Interviewer: The target is a putative bacterial amino acid racemase, with this sequence: MKTIGLIGGMSWESTITYYQVINTVIKERLGGLHSSKCILYSVDFQEIEECQSSGNWEKSAKILADAAIKLQEAGADFIVICTNTMHKVSDKIQESIHIPLLHIADVTATVLREKEIKKVALLGTKYTMGTRFL

The starting minibinder is: QNDFAVIINILDPVTGDPDTALFVLDKSVSEEAKQEVRDAVEEFVRENPEPTNDDLLAIRDRLMAIAKRHPEIQAVRSDAEIIAYAIDRLYLNQ

Here is the predicted structure of the unmutated complex.
């Protein structure tokens, strides 16, 4: 079983959800008392929130990249960010490490590409992109 | 050829955090099931040109109910479930 590096704390409540769901899926697939091998680096959410509210994405990317480096050094085989962070942050983080970074948008795109899905309906509010793809 | 996916961007009603639901209707899904989902989405779009978050939660729940009746539809109701599915794939492909 590979070791998961979890970057969490954005929020800590969301991080608990990721941990629960990941372990639930592993238990369902492997049975018995199987659970994930994982390492959690939980950031200070206040620091990240201040970066995001002031538009300082470079500082937030550096904080998360430092977390990813520590997880890689600790023996993580891949990184999961326990939040829906924008793509530009994930590219900067990935540049700092040689293990894979799994991000929601990248994973979703990969699933759709592998299944050869060419038609996507995207539903959201006016602030989250609208209903443009039907 | 008639394969499609539905992505629903929502805010969690308790935490306010961004979240995603994903429904994949690939070649393993019957045309009957595909049409049922397509009809629901087309109705939603027609009736909700500027949907609220409550409208989006309602269509998510409606599509989850359809997927419960058609288990070949890959339905994941959260970002955490999308990631967990990818982790499972990574373990199987090693």
């Amino acid at each position: 079983m590979k070791t998961i590096g979890l970057i969490g704390g954005m929020s800590w409540e969301s991080t608990i959800t990721y941990y629960q769901v990941i372990n639930t899926v592993i238990k369902e697939r492997l049975g018995g008392l199987h659970s994930s091998k994982c390492i959690l680096y939980s950031v200070d959410f206040q620091e990240i929130e201040e970066c995001q509210s002031s538009g300082n994405w470079e500082k937030s990317a550096k904080i998360l990249a430092d977390a990813a480096i520590k997880l890689q050094e600790a023996g993580a085989d891949f990184i999961v960010i326990c939040t829906n962070t924008m793509h530009k942050v994930s590219d900067k983080i990935q540049e700092s490490i040689h293990i894979p970074l799994l991000h929601i948008a990248d994973v979703t795109a990969t699933v759709l590409r592998e299944k050869e899905i060419k038609k996507v309906a995207l539903l959201g509010t006016k602030y989250t992109m609208g209903t443009r793809f039907l | 050829q008639n394969d499609f996916a539905v992505i629903i961007n929502i805010l969690d009603p308790v935490t306010g955090d961004p979240d995603t639901a994903l429904f994949v209707l690939d070649k393993s899904v019957s045309e009957e099931a595909k049409q049922e989902v397509r009809d629901a989405v087309e109705e939603f779009v027609r009736e909700n040109p500027e949907p609220t978050n409550d409208d989006l939660l309602a269509i998510r729940d409606r599509l989850m109910a359809i997927a419960k009746r058609h288990p070949e539809i890959q339905a994941v109701r959260s970002d955490a479930e999308i990631i967990a599915y990818a982790i499972d794939r990574l373990y199987l492909n090693q």

All structures and binding effects discussed here are predicted by computer, not measured.

The first design puts leucine in place of the binder's Ala5, serine in place of Ile7 and glutamine in place of Ala84. Does it bind less well than the parent sequence?

Designer: Yes, it is predicted to bind less well. The binder's first strand keeps its backbone hydrogen bonds to the target, and Leu5 reaches target Leu112. But serine gives up isoleucine's hydrophobic contact with target Val120 and Leu122, and Gln84, in the third helix, loses target Ile22. Poorer packing may be responsible, though no swap is isolated.

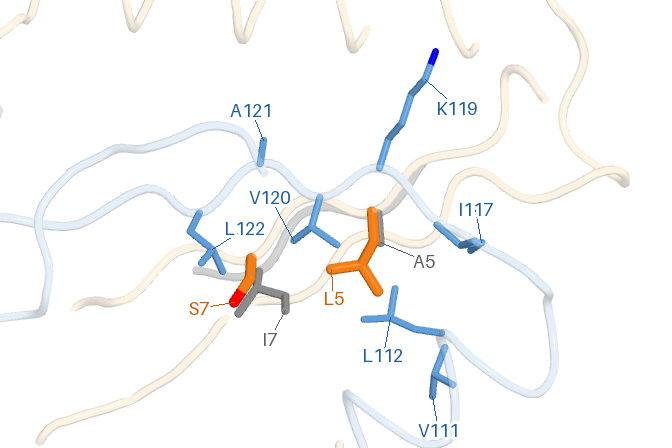
Serine in place of Ile7 and leucine in place of Ala5, with old side chains gray, new ones orange, and target residues including Leu112, Val120 and Leu122 blue. Here and below, any dashes link polar atoms that lie close in one sampled model; a bond that most other predictions lack is treated as absent in the text.

Interviewer: Tell me if isoleucine in place of Asp79 compromises binding.

Designer: Yes, predicted binding is compromised. This third-helix position still touches target Ile104 and adds target Asn84, while binder Ala84 loses target Ile22. Those contacts don't clearly explain the drop.

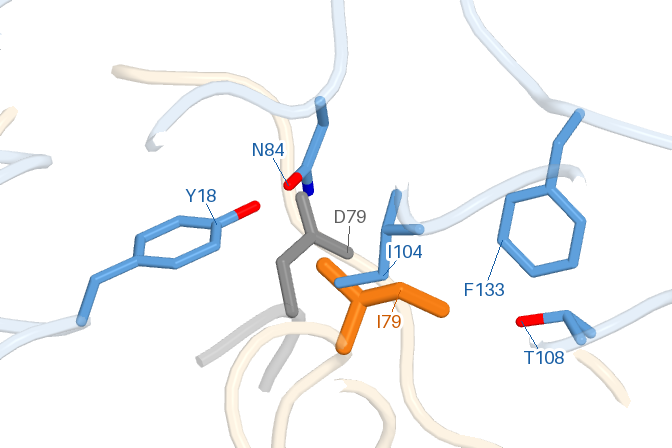
Isoleucine in place of Asp79, with target Asn84 and Ile104.

Interviewer: Should isoleucine in place of Leu56 be avoided?

Designer: Not necessarily; it's predicted to be neutral. From the second helix, either side chain lies against target Leu123 and Gly124, and losing target Thr125 seems to cost little. The parent sequence stays.

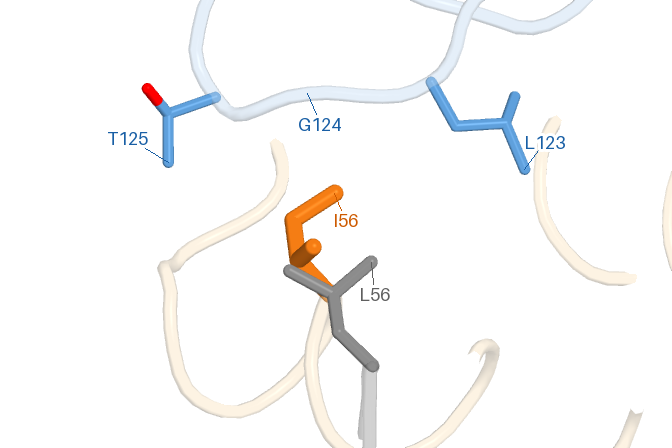
Isoleucine in place of Leu56, with target Leu123, Gly124 and Thr125.

Interviewer: Does a design with phenylalanine in place of Val6 and tryptophan in place of both Leu25 and Ile82 bind less well?

Designer: Yes, its computed binding is weaker. Trp82 spreads further along a target helix and hydrogen-bonds to its Thr108, but Phe6, in the first strand, loses target Leu123. Position 25, in the second strand, only grazes the target either way. Extra contacts at one site don't guarantee a better design.

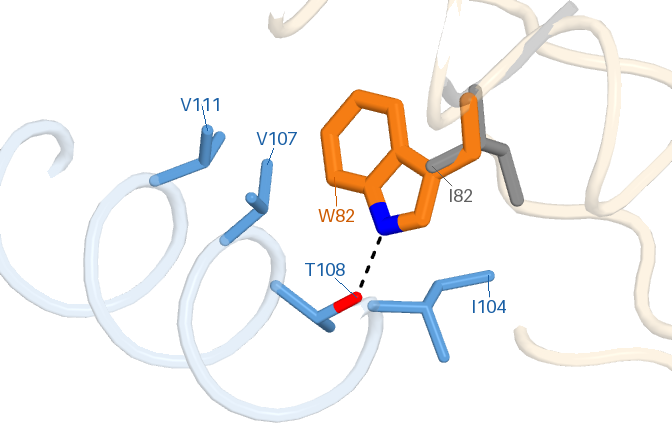
Tryptophan in place of Ile82, with target Ile104, Val107, Thr108 and Val111.

Interviewer: Tell me if leucine in place of Gln74 compromises binding.

Designer: It doesn't; it strengthens predicted binding. Glutamine, in the third strand, hardly reaches target Lys115, whereas leucine rests against it. Lysine has a long hydrocarbon stem beneath its charge, which plausibly suits a hydrophobic neighbour. Leu74 joins the parent sequence.

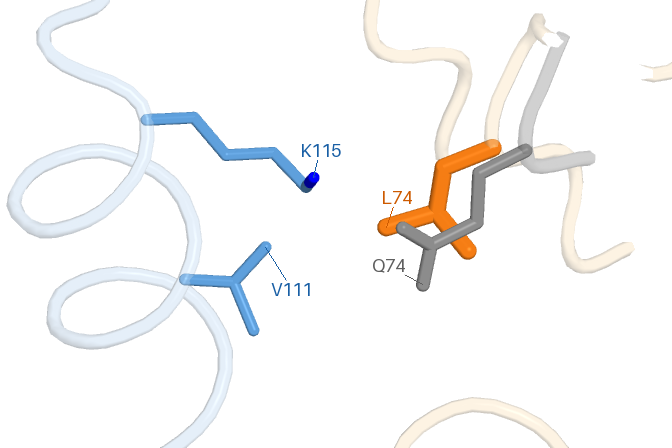
Leucine in place of Gln74, with target Val111 and Lys115.

Interviewer: Should glycine in place of both Asn9 and Ile10, with serine in place of Asp88, be avoided?

Designer: No, the combination boosts predicted binding, and all three swaps are carried forward. In the first strand, Gly9 keeps the backbone hydrogen bond to target Leu123, but positions 9 and 10 release target Arg132. That arginine now meets binder Pro18 and forms a salt bridge with binder Asp79. Ser88, in the third helix, stays against target Val25 and Arg29 without aspartate's salt bridge. The rearrangement around Arg132 may explain the gain, but no single swap can take the credit.

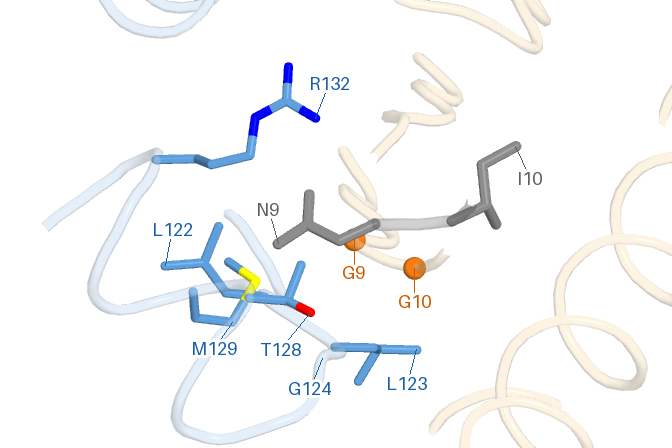
Glycine in place of Asn9 and Ile10, with target Leu123, Thr128 and Arg132.

Interviewer: Does a design with aspartate in place of both Gly9 and Glu81, and arginine in place of Ala86, bind less well than this new parent sequence?

Designer: Yes, far less well in the prediction. Both aspartates keep the existing contacts, and Arg86, in the third helix, adds a salt bridge to target Glu114. However, binder Ile7, Asp17 and Pro18 lose their packing with target Phe133, Thr85 and Arg132, respectively, which suggests a wider disturbance.

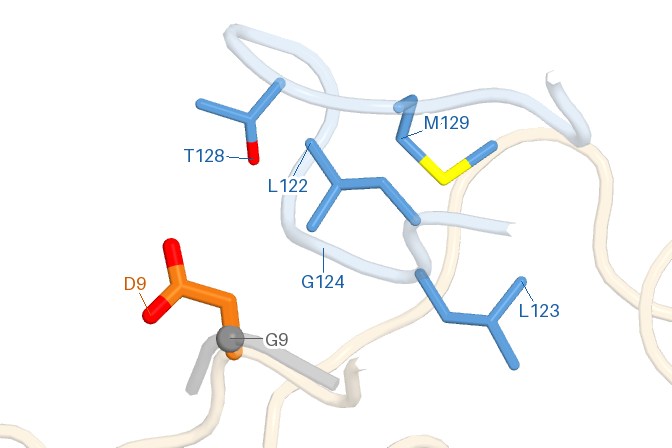
Aspartate in place of Gly9, with target Leu122, Leu123 and Thr128.

Interviewer: Tell me if tryptophan in place of Asp79 compromises binding.

Designer: Yes, modelled binding is severely compromised. The large ring gains target Tyr18, His103 and Val107 but gives up target Asn84 and the salt bridge to Arg132. Isoleucine also hurts in a design without that bridge, so the site may favor a small, polar side chain as well as the charge.

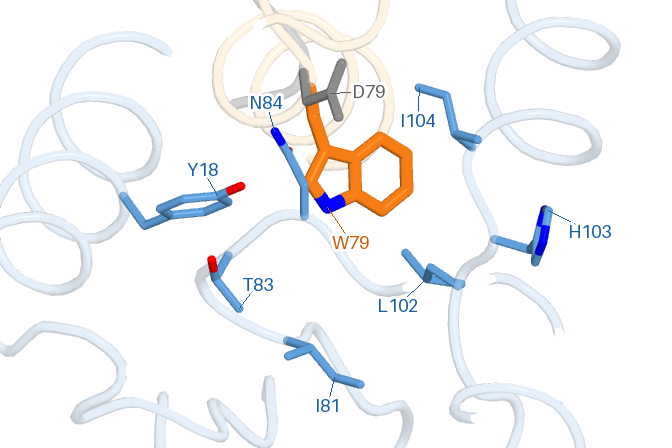
Tryptophan in place of Asp79, with target Tyr18, Asn84, His103 and Ile104.

Interviewer: Should alanine in place of Leu92 be avoided?

Designer: Yes, predicted binding drops. Leucine, in the loop after the third helix, nestles against target Met1 and Ile26, and its backbone hydrogen-bonds to target Lys2. Alanine loses all of that and merely brushes target Leu30. The longer side chain probably anchors the binder's tail.

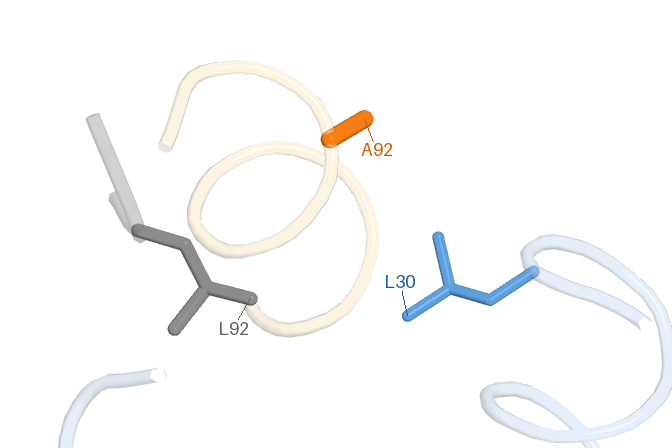
Alanine in place of Leu92, with target Leu30 and the old binder overlaid on the new pose.

Interviewer: Does a design with glutamine in place of Asp17, leucine in place of Ala84 and valine in place of Ala86 bind less well?

Designer: Yes, it is expected to bind far less well. Position 17, in the second strand, trades target Thr85 for Ser14. Leu84 meets the same target residues as alanine, Val21, Ile22 and Val25, and Val86 settles against target Val107. Meanwhile, target Arg132 loses its packing with binder Pro18 and its bridge to Asp79. That may be the cost, whichever swap causes it.

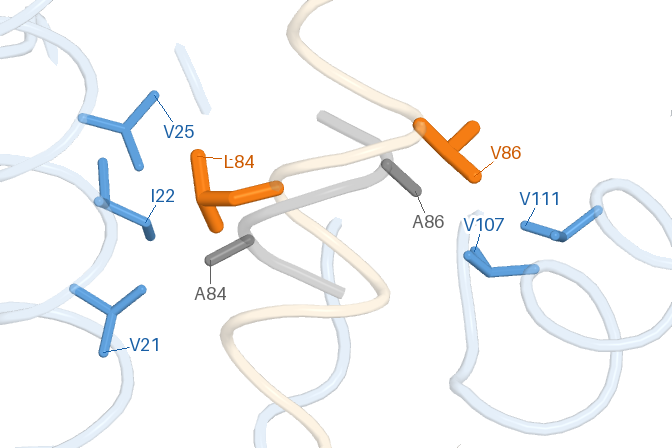
Leucine in place of Ala84 and valine in place of Ala86, with target Val21, Ile22, Val25 and Val107.

Interviewer: Tell me if threonine in place of Asp79, arginine in place of Ala86 and alanine in place of Leu92 compromise binding.

Designer: Yes, computed binding is compromised. Thr79 hydrogen-bonds to target Asn84 and Arg86 pairs with target Glu114, but the bridge to target Arg132 is gone and Ala92 has no lasting contact. That alanine is unfavorable alone, so it likely contributes here.

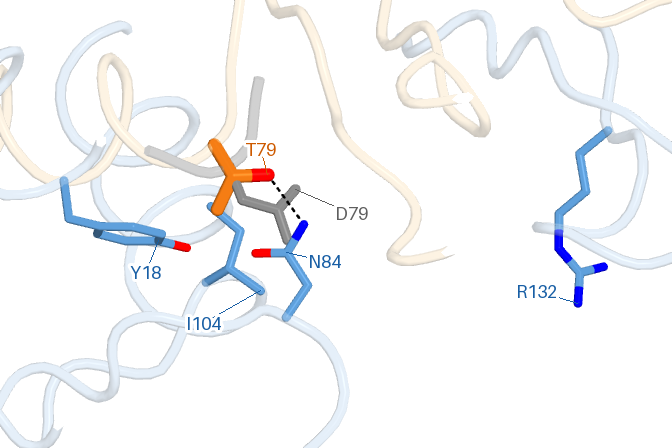
Threonine in place of Asp79, with target Asn84, Ile104 and Arg132.

Interviewer: Should proline in place of Asp3 be avoided?

Designer: Not necessarily; the prediction is neutral. This loop position only skims target Ile117 and Lys119, plus Glu116 with proline, so it seems too peripheral to matter much. The parent sequence keeps aspartate.

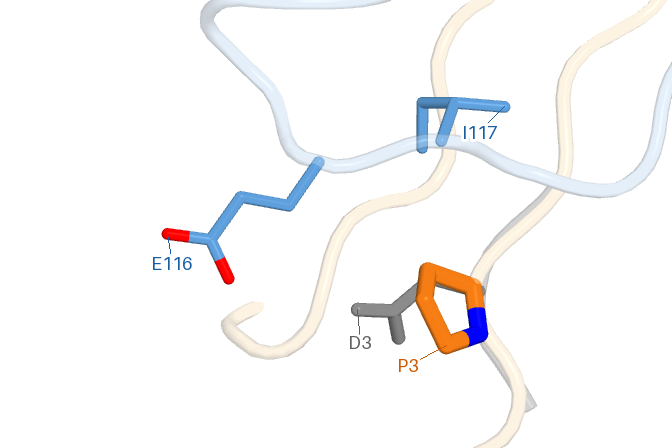
Proline in place of Asp3, with target Glu116 and Ile117.

Interviewer: Does the design with phenylalanine in place of Gly9 bind less well?

Designer: No, it is predicted to bind about as well, and glycine stays. The backbone hydrogen bond to target Leu123 survives, and the ring adds contact with target Leu122 to no clear benefit. Glycine's small size therefore doesn't appear essential here.

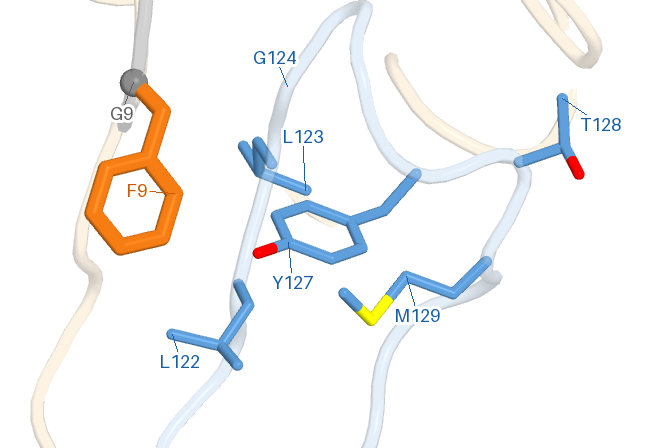
Phenylalanine in place of Gly9, with target Leu122, Leu123 and Thr128.

Interviewer: Tell me if valine in place of Ala5 compromises binding.

Designer: Yes, predicted binding falls sharply. Valine keeps the backbone bonds to target Lys119 and Ala121 and adds contact with target Leu112 and Ile117. Yet binder Ile7, Asp17 and Pro18 again lose packing. A branched side chain may crowd the paired strands and shift the binder.

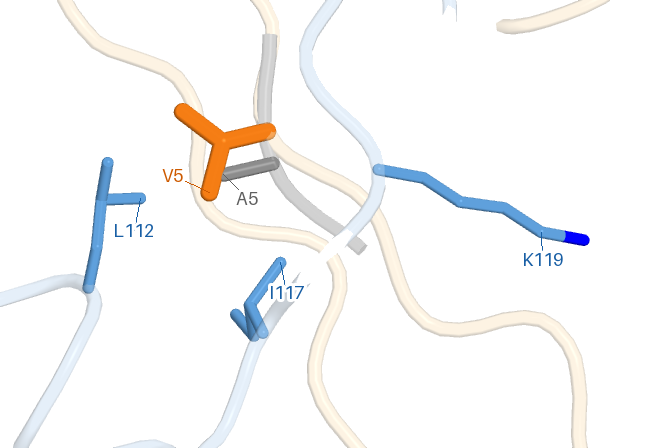
Valine in place of Ala5, with target Leu112, Ile117 and Lys119.

Interviewer: Should serine in place of Asp79, phenylalanine in place of Ile87 and tryptophan in place of Leu92 be avoided?

Designer: As a set, yes; modelled binding drops steeply. Ser79 loses target Asn84 and Arg132. Phe87, in the third helix, exchanges target Ile22 and Leu102 for Ile26, while Trp92 keeps leucine's contacts and adds target Leu30. Both the missing salt bridge and the added bulk could contribute.

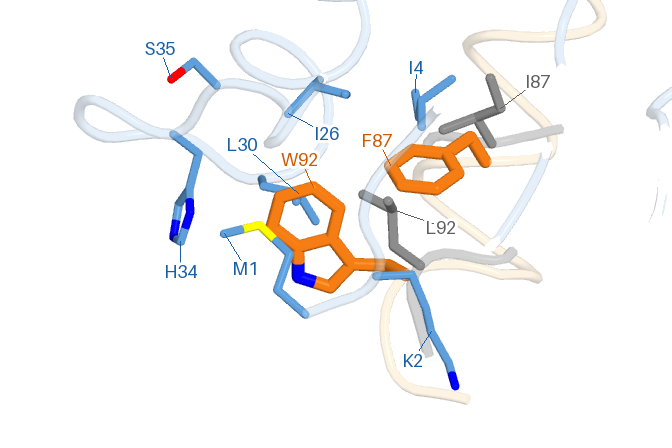
Phenylalanine in place of Ile87 and tryptophan in place of Leu92, with target Met1, Ile4, Ile26 and Leu30.

Interviewer: Does a design with valine in place of Ala5 and methionine in place of both Val6 and Ile7 bind less well?

Designer: Yes, far less well, according to the prediction. The strands stay paired and Met6 adds target Leu122, but Met7 loses target Phe133. Val5 again presses on target Leu112 and Ile117, and given its effect alone, it could account for the drop.

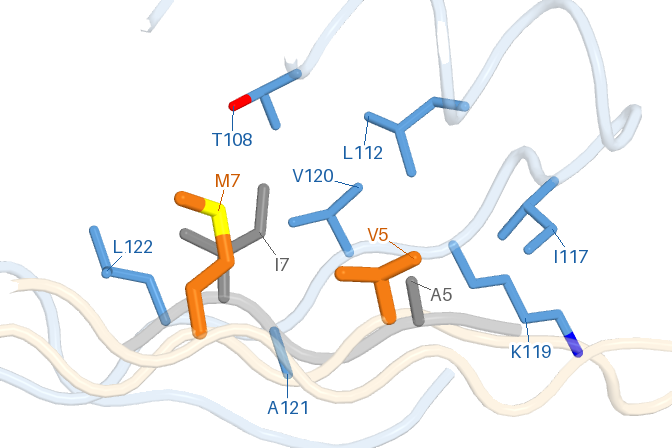
Methionine in place of Ile7 and valine in place of Ala5, with target Leu112, Ile117, Val120 and Leu122.

Interviewer: Tell me if glutamine in place of Ser88 compromises binding.

Designer: Yes, predicted binding is badly compromised. Both side chains touch target Val25 and Arg29, so the local contacts don't explain it. Further away, binder Ile7 loses target Phe133 and binder Ile87 loses target Leu102, hinting at a changed fit.

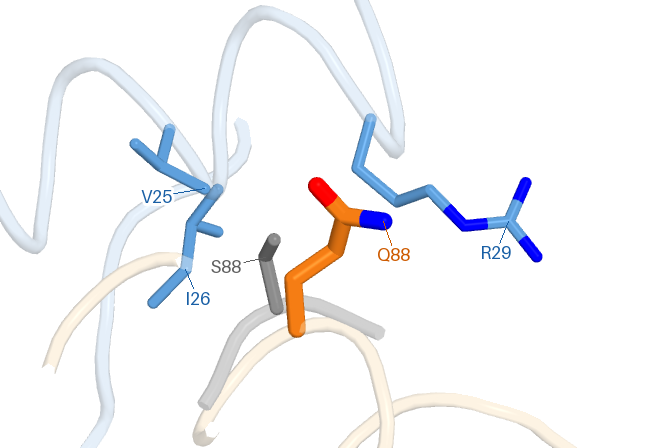
Glutamine in place of Ser88, with target Val25, Ile26 and Arg29.

Interviewer: Should leucine in place of Tyr91 be avoided?

Designer: Yes, computed binding drops a long way. Tyrosine, at the end of the third helix, lies against target Phe78 and Leu102 and hydrogen-bonds to target Thr110. Leucine sits by target Met1, Lys2 and Ile26 instead, and binder Leu90 loses target Thr110 and Glu114. The ring and hydroxyl may together hold this end in position.

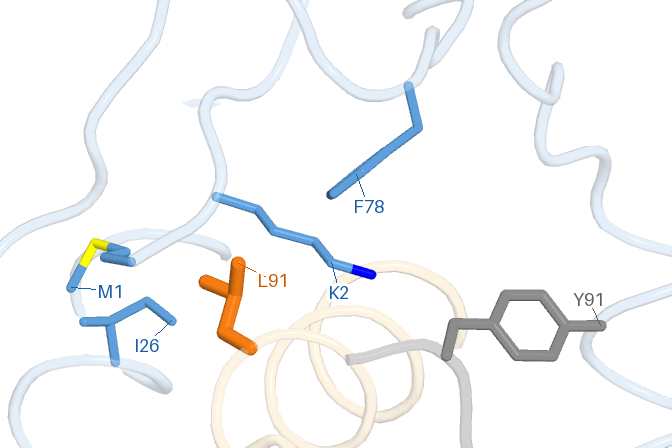
Leucine in place of Tyr91, with target Met1, Lys2, Ile26 and Phe78 and the old binder overlaid on the new pose.

Interviewer: Which design is best overall?

Designer: The one carrying Gly9, Gly10, Leu74 and Ser88. It has a confidently modelled interface and is predicted to bind far better than the start: QNDFAVIIGGLDPVTGDPDTALFVLDKSVSEEAKQEVRDAVEEFVRENPEPTNDDLLAIRDRLMAIAKRHPEILAVRSDAEIIAYAISRLYLNQ

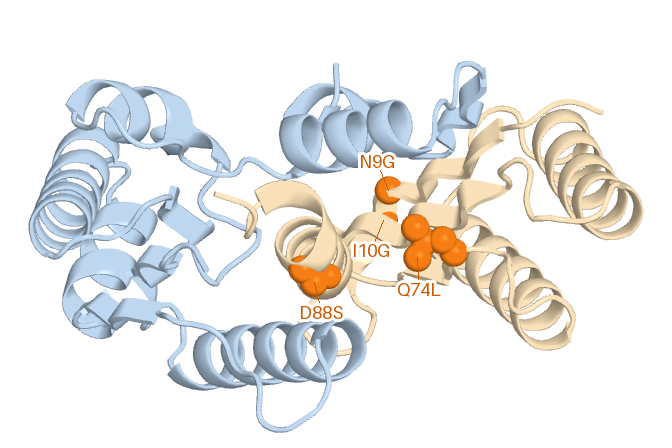
The whole final complex, with the target pale blue, the binder pale orange and the side chains that differ from the start as orange spheres.

Interviewer: What does this target want from a binder?

Designer: The predictions favor a first strand whose backbone pairs with target Lys119, Ala121 and Leu123, with a small alanine at binder position 5 and hydrophobic side chains at 6 to 8. They also favor leucine at 74 against target Lys115, and glycines at 9 and 10 together with serine at 88, although 9 accepts phenylalanine too.

Along the binder's third helix and tail, they favor aspartate at 79 facing target Arg132, tyrosine at 91 and a substantial hydrophobic side chain at 92. Binder Ala84 and Ile87 cover hydrophobic target surface, though the evidence for keeping them comes only from combined swaps.

The predictions argue against valine at 5, bulky hydrophobic residues at 79, glutamine at 88, leucine at 91 and alanine at 92. Larger side chains often gain contacts locally while the binder loses others elsewhere, so each swap is best judged across the whole interface.